Reshaping a nanobody against a bacterial EndoU nuclease domain

The surface covered by this nanobody spanned helices, strands and loops of an EndoU nuclease domain-containing protein from Streptomyces. It mixed hydrophobic side chains with polar and charged ones, along with stretches of exposed backbone.

The target sequence: MDLGGGWYRSPEGLDYGSGSAEGHRITHVMQYTRDNPAKPAHGVFDTGNQGVLETVDEAWNRRAAAVSVNQQGARTTYIIPMARQVGYNPGEEYISITVEHGNEVITAFPRSWN

The starting nanobody: EVQLVESGGGLVQPGGSLRLSCAASGRLSNIYEMGWYRQAPGKGRELVAGIITRNGRTGYADSVKGRFTISRDNAKNTLYLQMNSLRPEDTAVYYCAFLDELTVGGVILFQIYWGQGTLVTVSS

Folding the sequences together gives this model.
């Protein structure tokens, strides 16, 4: 749902808008585009037919099952099991979602967890 | 809706050549890398060749260097793989993939899109 002003609210209640300078920096750290494309990329969703926004929203709806909930300052990071591969690399069966103010997305990416 | 459609697969003798094509359609936000992957029966999917959109640099798996060439046609959103000196070990389903940078309200999400695959069989 378009909220105006460059904001979007997902069906499960995540808000996507102008990120903070910190959120922008976190996003760039997860974006490892190597000069050599023969190596796998990290932090890349592989969601098949479901699409990335819908997959993040599914994870958000399942956040009560998070294996980790870590709060640092205004930000909370959930590590959410998806019980299937959701990232490009084998073993990426979890989604990390970091939010501010309860539901404002800073970053989301697939990962492994042990 | 993004769709990637591969073509050009088939049966070929060892030493032969094939040219694979991948046509992209739909709304792509910011494609930062394109590539060809393959998966042989009982094996994991492996990168064969890739091209970085920003600077045009290419990379190849060691097993195909000197035999395969990746290229693109910017005007047609088409990716190619020229495969020469084919070997039985090159037998696999070949997939085209585009790596996209989706921006939603200033948040950047990274996603790979896959084609359905095209079978390449190298056999006498």
């Amino acid at each position: 749902m378009d909220l105006g002003g460059g904001w979007y609210r997902s069906p499960e209640g995540l808000d996507y808008g102008s990120g903070s300078a910190e959120g922008h920096r976190i996003t760039h750290v997860m974006q490892y585009t190597r000069d050599n494309p023969a190596k796998p990329a990290h932090g890349v969703f592989d969601t098949g037919n479901q699409g990335v926004l819908e997959t993040v929203d599914e994870a958000w709806n399942r956040r009560a099952a998070a294996v980790s909930v870590n709060q640092q300052g205004a930000r909370t990071t959930y590590i959410i099991p998806m019980a299937r591969q959701v990232g490009y690399n084998p073993g990426e069966e979890y989604i990390s979602i970091t939010v501010e103010h309860g539901n404002e997305v800073i970053t989301a990416f697939p990962r492994s967890w042990n | 809706e993004v769709q990637l459609v591969e073509s050009g697969g088939g049966l070929v003798q060892p030493g032969g050549s094939l040219r694979l094509s991948c046509a992209a359609s739909g709304r792509l936000s910011n494609i930062y890398e394109m590539g060809w992957y393959r998966q042989a029966p009982g094996k994991g999917r492996e990168l064969v060749a890739g091209i970085i959109t920003r600077n045009g640099r290419t990379g190849y798996a060691d097993s195909v260097k000197g035999r395969f060439t990746i290229s693109r046609d910017n005007a047609k959103n088409t990716l190619y793989l020229q495969m020469n000196s084919l070997r039985p070990e090159d037998t696999a389903v070949y997939y085209c993939a585009f790596l996209d940078e989706l921006t939603v309200g200033g948040v950047i999400l990274f996603q790979i899109y896959w084609g359905q695959g095209t079978l390449v069989t190298v056999s006498s």

Residues are numbered sequentially along each chain, not by an antibody scheme. All structures and outcomes here were computed rather than measured, with each effect judged by comparing predicted interfaces.

At the start, the binder's third variable loop, CDR3, made most of the contacts, reaching target residues Tyr16, Val44, Phe45 and Leu53, among others. CDR1 and CDR2 met the target around Pro37, while the binder's framework residues Tyr37 and Trp114 lay against target Tyr88. Each variant was built on the best design so far, initially this starting sequence.

1. F110V shrank a CDR3 phenylalanine that rested on target Val44 and shared a backbone hydrogen bond with target Phe45. Computed binding was essentially unchanged, and the mutation was not kept. Valine preserved both interactions, and binder Gly105 gained a backbone bond to target Gly19. The aromatic ring appeared dispensable.

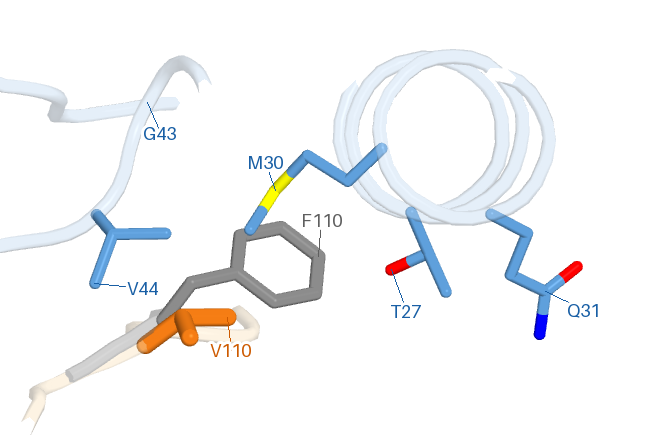
F110V is shown with the old side chain in gray, the new one in orange and target residues, including Gln31 and Val44, in blue. These views use one predicted model apiece and draw its polar contacts as dashes; the description keeps to bonds found in a majority of the models.

2. L99P put proline in place of a CDR3 leucine that only grazed target Val44. The calculation disfavored it. Proline contacted target Met30 and Val44, and other contacts appeared elsewhere, so lost packing did not explain the result. Its ring may have constrained the backbone at the base of the loop.

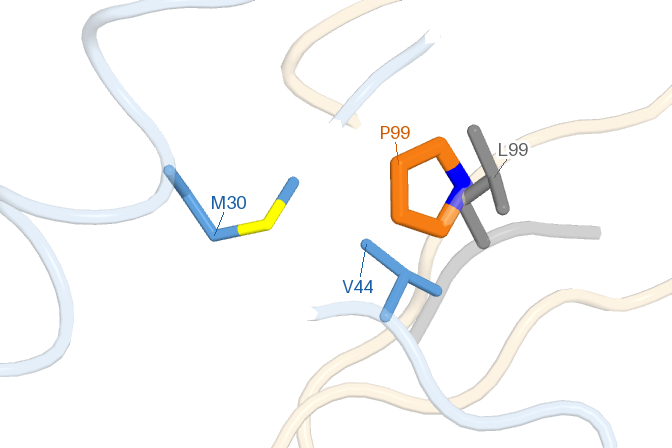
L99P is shown beside target Met30 and Val44.

3. V107W enlarged a CDR3 valine that lay against target Tyr16 and Val105. The predicted effect was negative. Tryptophan kept those partners, reached target Gly23, Ile26, Ile106 and Thr107, and hydrogen-bonded to the backbone of Gly17. Fitting in so large a ring may have cost more than the added contacts returned.

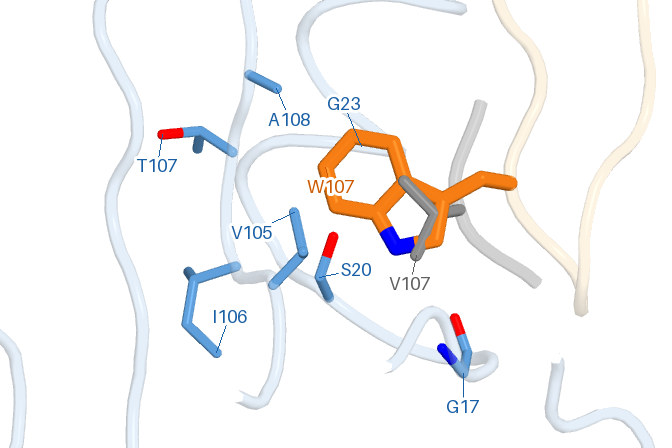
V107W appears with target Gly17, Gly23, Val105 and their neighbors.

4. G105P replaced a CDR3 glycine in faint contact with target Gly6, Tyr16 and Gly17. Computed binding went down sharply. Proline sat against target Gly17 and made a backbone hydrogen bond with it, which did not account for the drop. Glycine can adopt backbone angles that proline cannot, and this turn may have needed them.

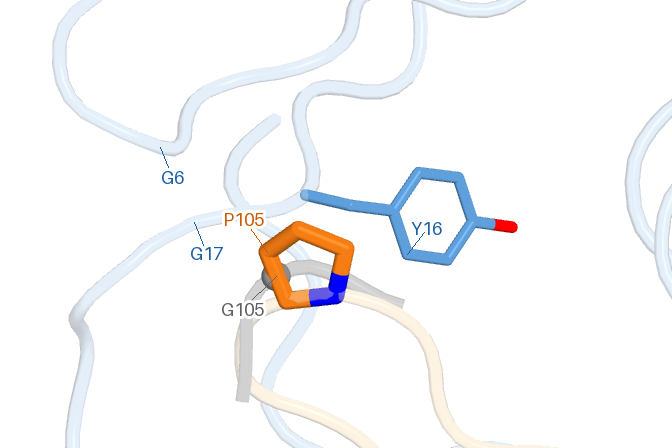
G105P is drawn with target Gly6, Tyr16 and Gly17.

5. G105L gave the same lightly engaged glycine a flexible hydrophobic side chain. It was strongly disfavored by the calculation. Leucine touched target Trp7, Tyr8, Tyr16 and Gly17 and formed a backbone bond with Ser18, while binder Val104 lost target Tyr8. With two very different replacements faring badly, glycine's small size or backbone freedom seemed important.

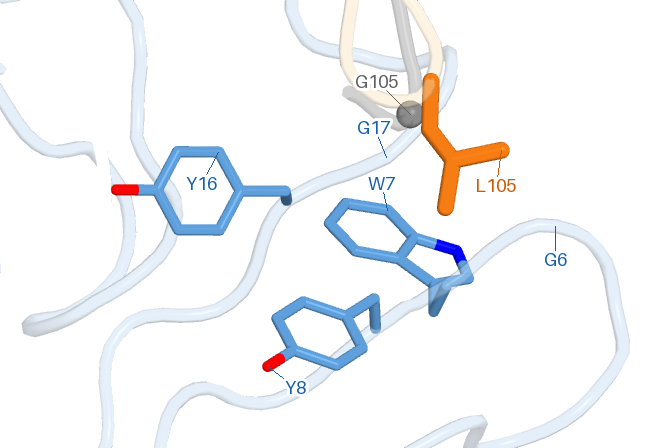
G105L is shown among target Trp7, Tyr8, Tyr16 and Gly17.

6. G105P+L109G+F110Y changed three CDR3 residues: the glycine near target Gly17, a leucine against target Val52 and Ala108, and the phenylalanine on target Val44. The combination was predicted to weaken binding greatly. The binder could not be placed reliably, leaving its new contacts unknown. G105P had been damaging alone, but the share of each mutation could not be separated.

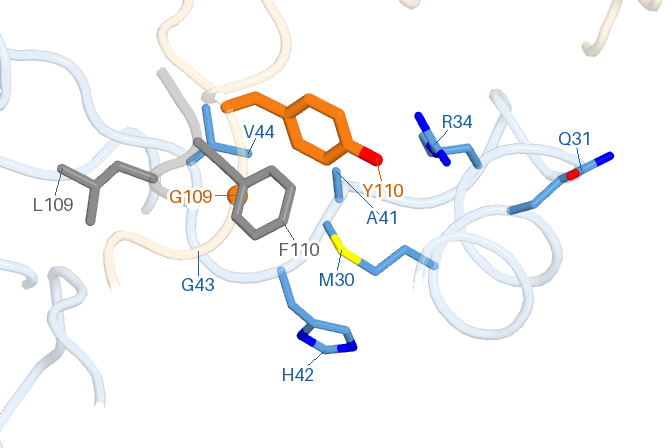
F110Y and L109G are shown with target residues including Met30, Gln31 and Val44.

7. V107L modestly lengthened the valine that contacted target Tyr16 and Val105. The predicted effect was neutral, so valine stayed. Leucine held on to Tyr16 but lost Val105, and the binder shifted on the target. Taken with V107W, this suggested that the position tolerated a similar aliphatic residue but gained nothing from bulk.

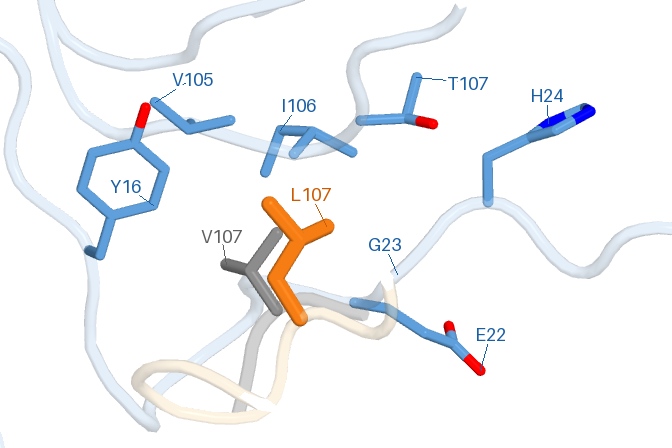
V107L appears with target Tyr16, Val105 and surrounding residues.

8. G50L added a side chain to a CDR2 glycine that just brushed target Pro37. Computed binding went down. Leucine settled against Pro37, as did binder Arg57, but in the framework Leu47 lost target Ala38 and Trp114 lost target Tyr88. The local gain may have come at the expense of the framework's fit.

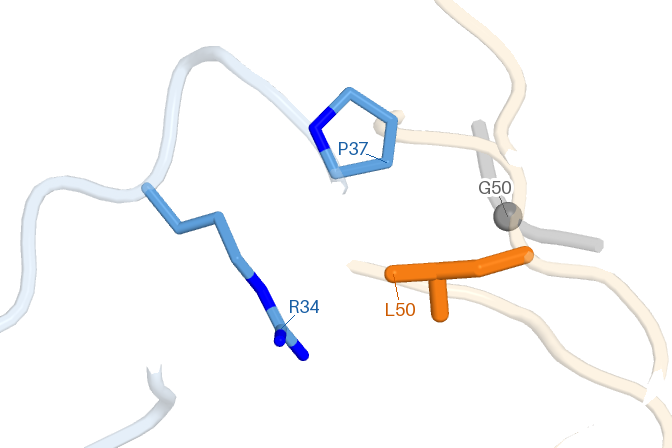
G50L is drawn beside target Arg34 and Pro37.

9. F110S placed a small polar residue where phenylalanine had met target Val44 and the backbone of Phe45. The calculation strongly favored it, and it became the best design so far. Serine retained both interactions and hydrogen-bonded to target Gln31. Binder Tyr32, Arg54 and Arg57 gained contacts with target Gln31, Tyr32 and Asp35, respectively, although binder Gln111 lost its bond to target Thr47. Since valine had made no difference, the likely benefit was serine's hydroxyl or still smaller size, letting the other loops settle closer.

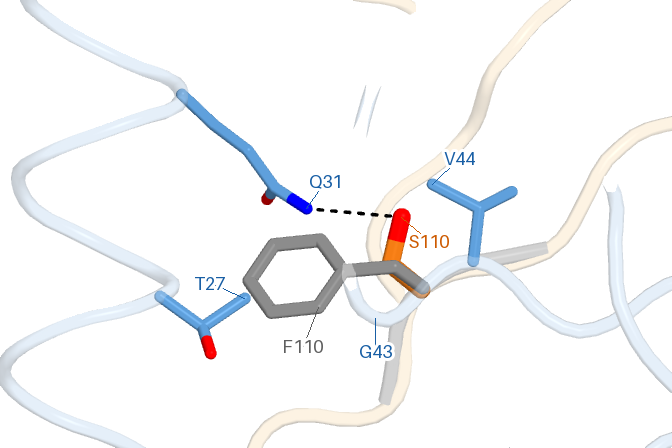
F110S is shown with target Thr27, Gln31, Gly43 and Val44.

10. E33R+I52L+E101Q altered all three loops of the F110S design. Binder Glu33 had formed a salt bridge with target Arg34 and touched Pro37, binder Ile52 had lain against target Arg34, Asp35 and Pro37, and binder Glu101 had hydrogen-bonded to target His28. Computed binding held level, and the set was not kept. Arginine bonded to the target backbone at Arg34, Asn36 and Lys39, leucine lost Arg34, and glutamine only skimmed target Gln31. Gains and losses may have cancelled.

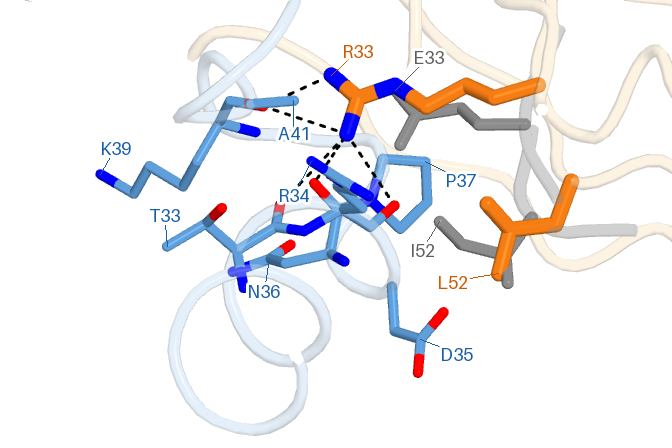
E33R and I52L appear with target residues including Arg34, Asn36, Pro37 and Lys39.

11. E101H exchanged the CDR3 glutamate bonded to target His28 for histidine. This was predicted to weaken binding. Histidine found no lasting partner, while binder Arg54 lost target Tyr32 and binder Ile108 lost target His28. Giving up these contacts with nothing in return probably explained the decline.

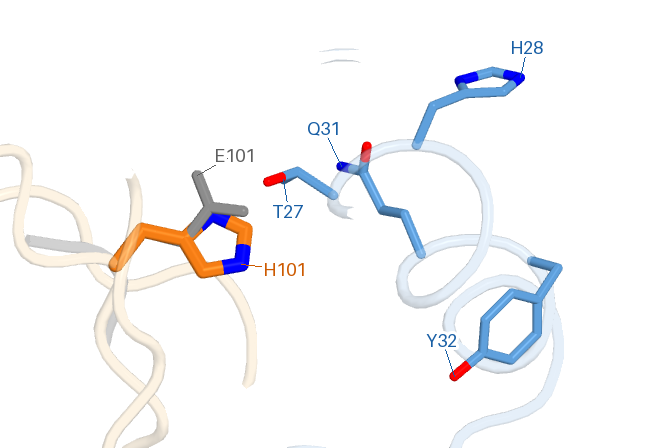
E101H is drawn with target Thr27, His28, Gln31 and Tyr32.

12. I112G removed a CDR3 side chain nestled among target Val44, Asp46 and Tyr88. The predicted effect was negative. Glycine maintained the backbone hydrogen bond to target Phe45 but none of the packing, and binder Leu102 also lost target Leu53. Backbone pairing apparently needed the support of a hydrophobic side chain here.

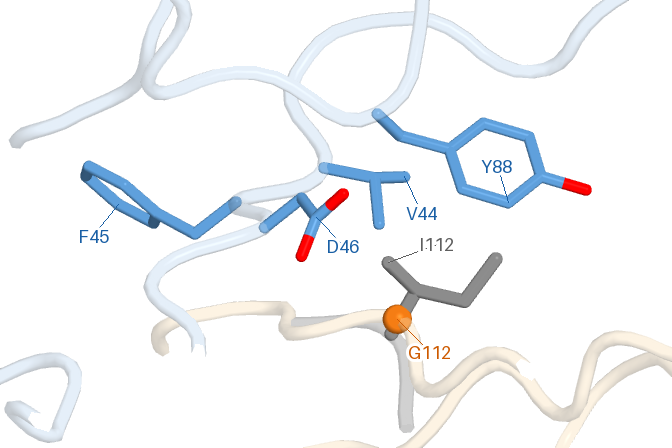
I112G is shown against target Val44, Phe45, Asp46 and Tyr88.

13. G59D+L102A+I112L changed a CDR2 glycine at the fringe of target Asn36, Pro37 and Ala38, a CDR3 leucine on target Leu53, and the isoleucine among target Val44, Asp46 and Tyr88. Computed binding fell steeply. The binder moved, with its new aspartate forming a salt bridge to target Arg34 but also approaching the negative Asp35. Binder Ala102 had no stable contact, and Leu112 lost target Val44 and Asp46. Charge repulsion and reduced packing were both plausible causes, though neither was isolated.

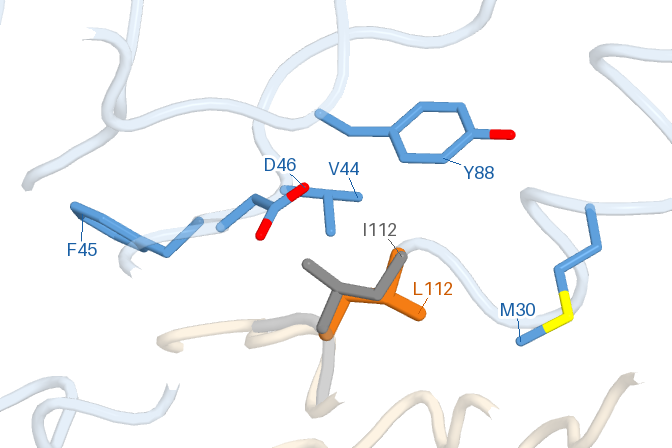
I112L appears with target Met30, Val44, Phe45, Asp46 and Tyr88.

14. E33W+I52W+R57N replaced binder residues that together covered target Arg34, Asp35 and Pro37, including the glutamate paired with Arg34. The variant was heavily disfavored by the calculation. No dependable arrangement of the complex emerged. Two tryptophans may have crowded this part of the target, but there were no reliable contacts to test that idea.

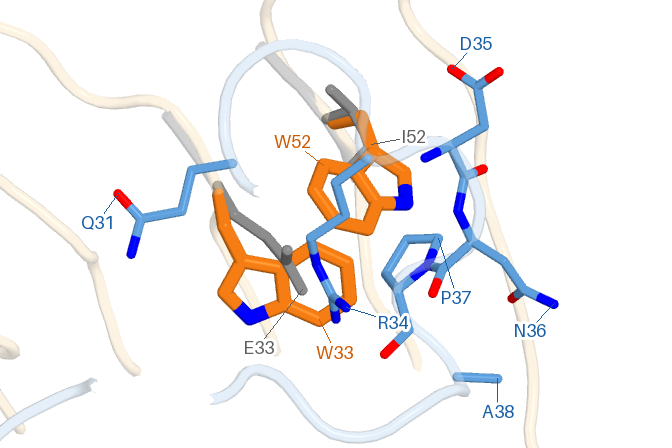
I52W and E33W are laid onto the earlier design's pose, with target residues including Arg34, Asp35 and Pro37.

15. Y32W enlarged the binder's CDR1 tyrosine, which leaned on target Gln31 and hydrogen-bonded to it. The calculation showed no clear preference, and tyrosine was retained. Tryptophan spread across target Gln31, Arg34, Ala41 and Val44 without that bond, and binder Gly105 lost its backbone bond to target Gly17. Broader packing seemed merely to offset the polar losses.

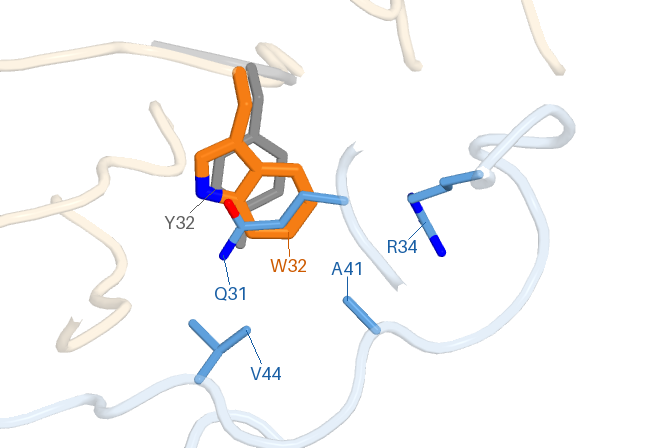
Y32W is drawn with target Gln31, Arg34, Ala41 and Val44.

16. I52K introduced a positive charge where the CDR2 isoleucine contacted target Arg34, Asp35 and Pro37. Computed binding went down. Lysine kept Pro37 and bonded to the backbone of Arg34, but the remaining packing was lost. A single hydrogen bond may not have repaid the cost of partly burying a charge near the target's arginine.

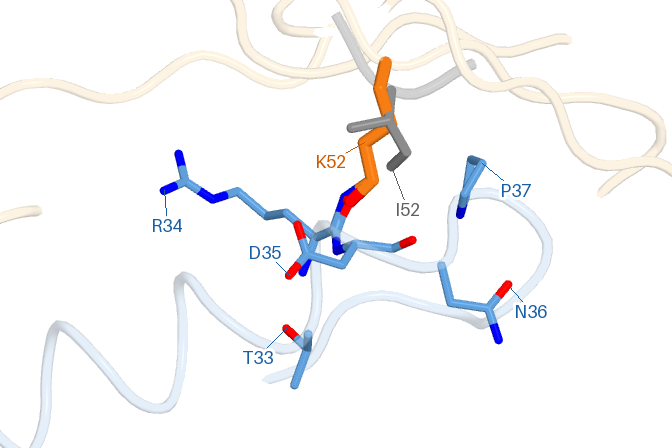
I52K is shown along the target stretch from Thr33 to Pro37.

17. T58Y swapped a CDR2 threonine, in marginal contact with target Pro37, for tyrosine. Predicted binding stayed about the same, and the mutation was left out. Tyrosine was equally peripheral, although binder Arg54 gained bonds to the target backbone at Tyr32 and Arg34. The side chain at this position probably contributed little to the interface.

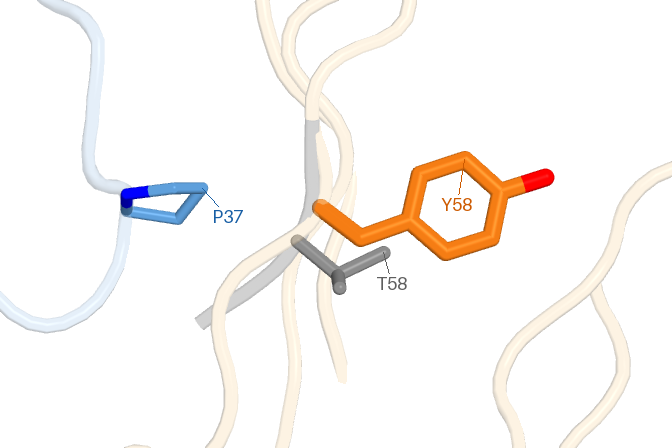
T58Y appears with target Pro37.

18. E33R+L99M+E101Q replaced the glutamate paired with target Arg34, the leucine now resting on target Val44, and the glutamate bonded to target His28. The combination was predicted to strengthen binding and was kept. Arginine stayed on target Pro37 and bonded to the backbone of Asn36 and Lys39, methionine reached target Ala41, Val44 and Tyr88, and glutamine made only glancing contacts. Methionine's longer reach was a plausible reason, since variant 10 shared the other two mutations without improving. However, that variant also carried I52L, so the comparison did not isolate L99M.

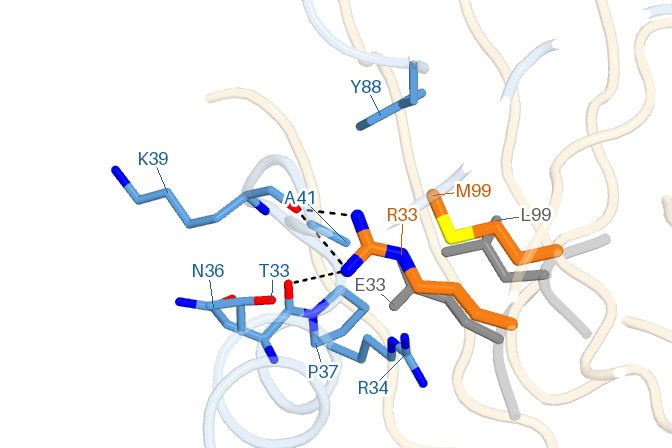
E33R and L99M are shown with target residues including Asn36, Pro37, Lys39, Ala41 and Tyr88.

The best design overall was variant 18, which carried E33R+L99M+E101Q+F110S. Its predicted binding was far better than that of the starting nanobody, and its interface was modelled with confidence.

The final sequence: EVQLVESGGGLVQPGGSLRLSCAASGRLSNIYRMGWYRQAPGKGRELVAGIITRNGRTGYADSVKGRFTISRDNAKNTLYLQMNSLRPEDTAVYYCAFMDQLTVGGVILSQIYWGQGTLVTVSS

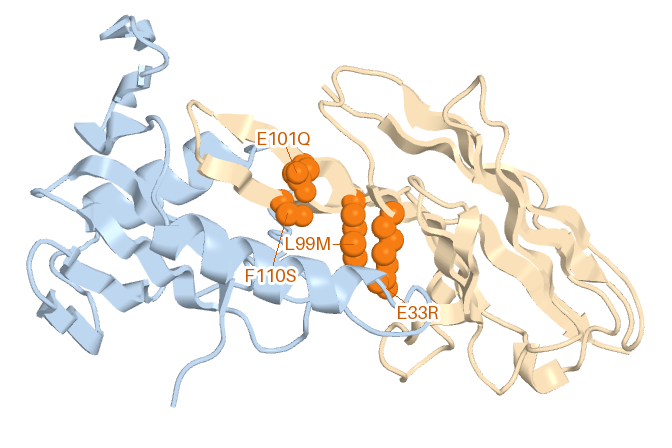
The whole final complex is shown with the target in pale blue, the binder in pale orange and the side chains that differ from the start as orange spheres.

Against this target, the predictions favored a CDR3 that combined backbone pairing with hydrophobic packing. Binder positions 110 and 112 bonded to the backbone of target Phase45, with isoleucine preferred over glycine at 112. Serine did best at 110, although its bond to target Gln31 was not evident in the final model. Binder Leu102, Val104, Val107 and Leu109 supplied aliphatic side chains for target Tyr8, Tyr16, Val52, Leu53 and Val105, while the framework aromatics Tyr37 and Trp114 held target Tyr88.

Around target Pro37, the favored design offered a moderately sized hydrophobic residue, Ile52, and hydrogen bond donors for the exposed backbone, Arg33 and Arg57. Binder Arg33, the flexible Met99 and the neutral Gln101 were supported only as a set.

The predictions argued against replacing binder Gly105, adding bulk at 50, or placing proline at 99, tryptophan at 107, lysine at 52 or histidine at 101. Several of those mutations added contacts while computed binding fell, which suggests that a side chain helps here only if the loops and framework around it can still sit comfortably on the target.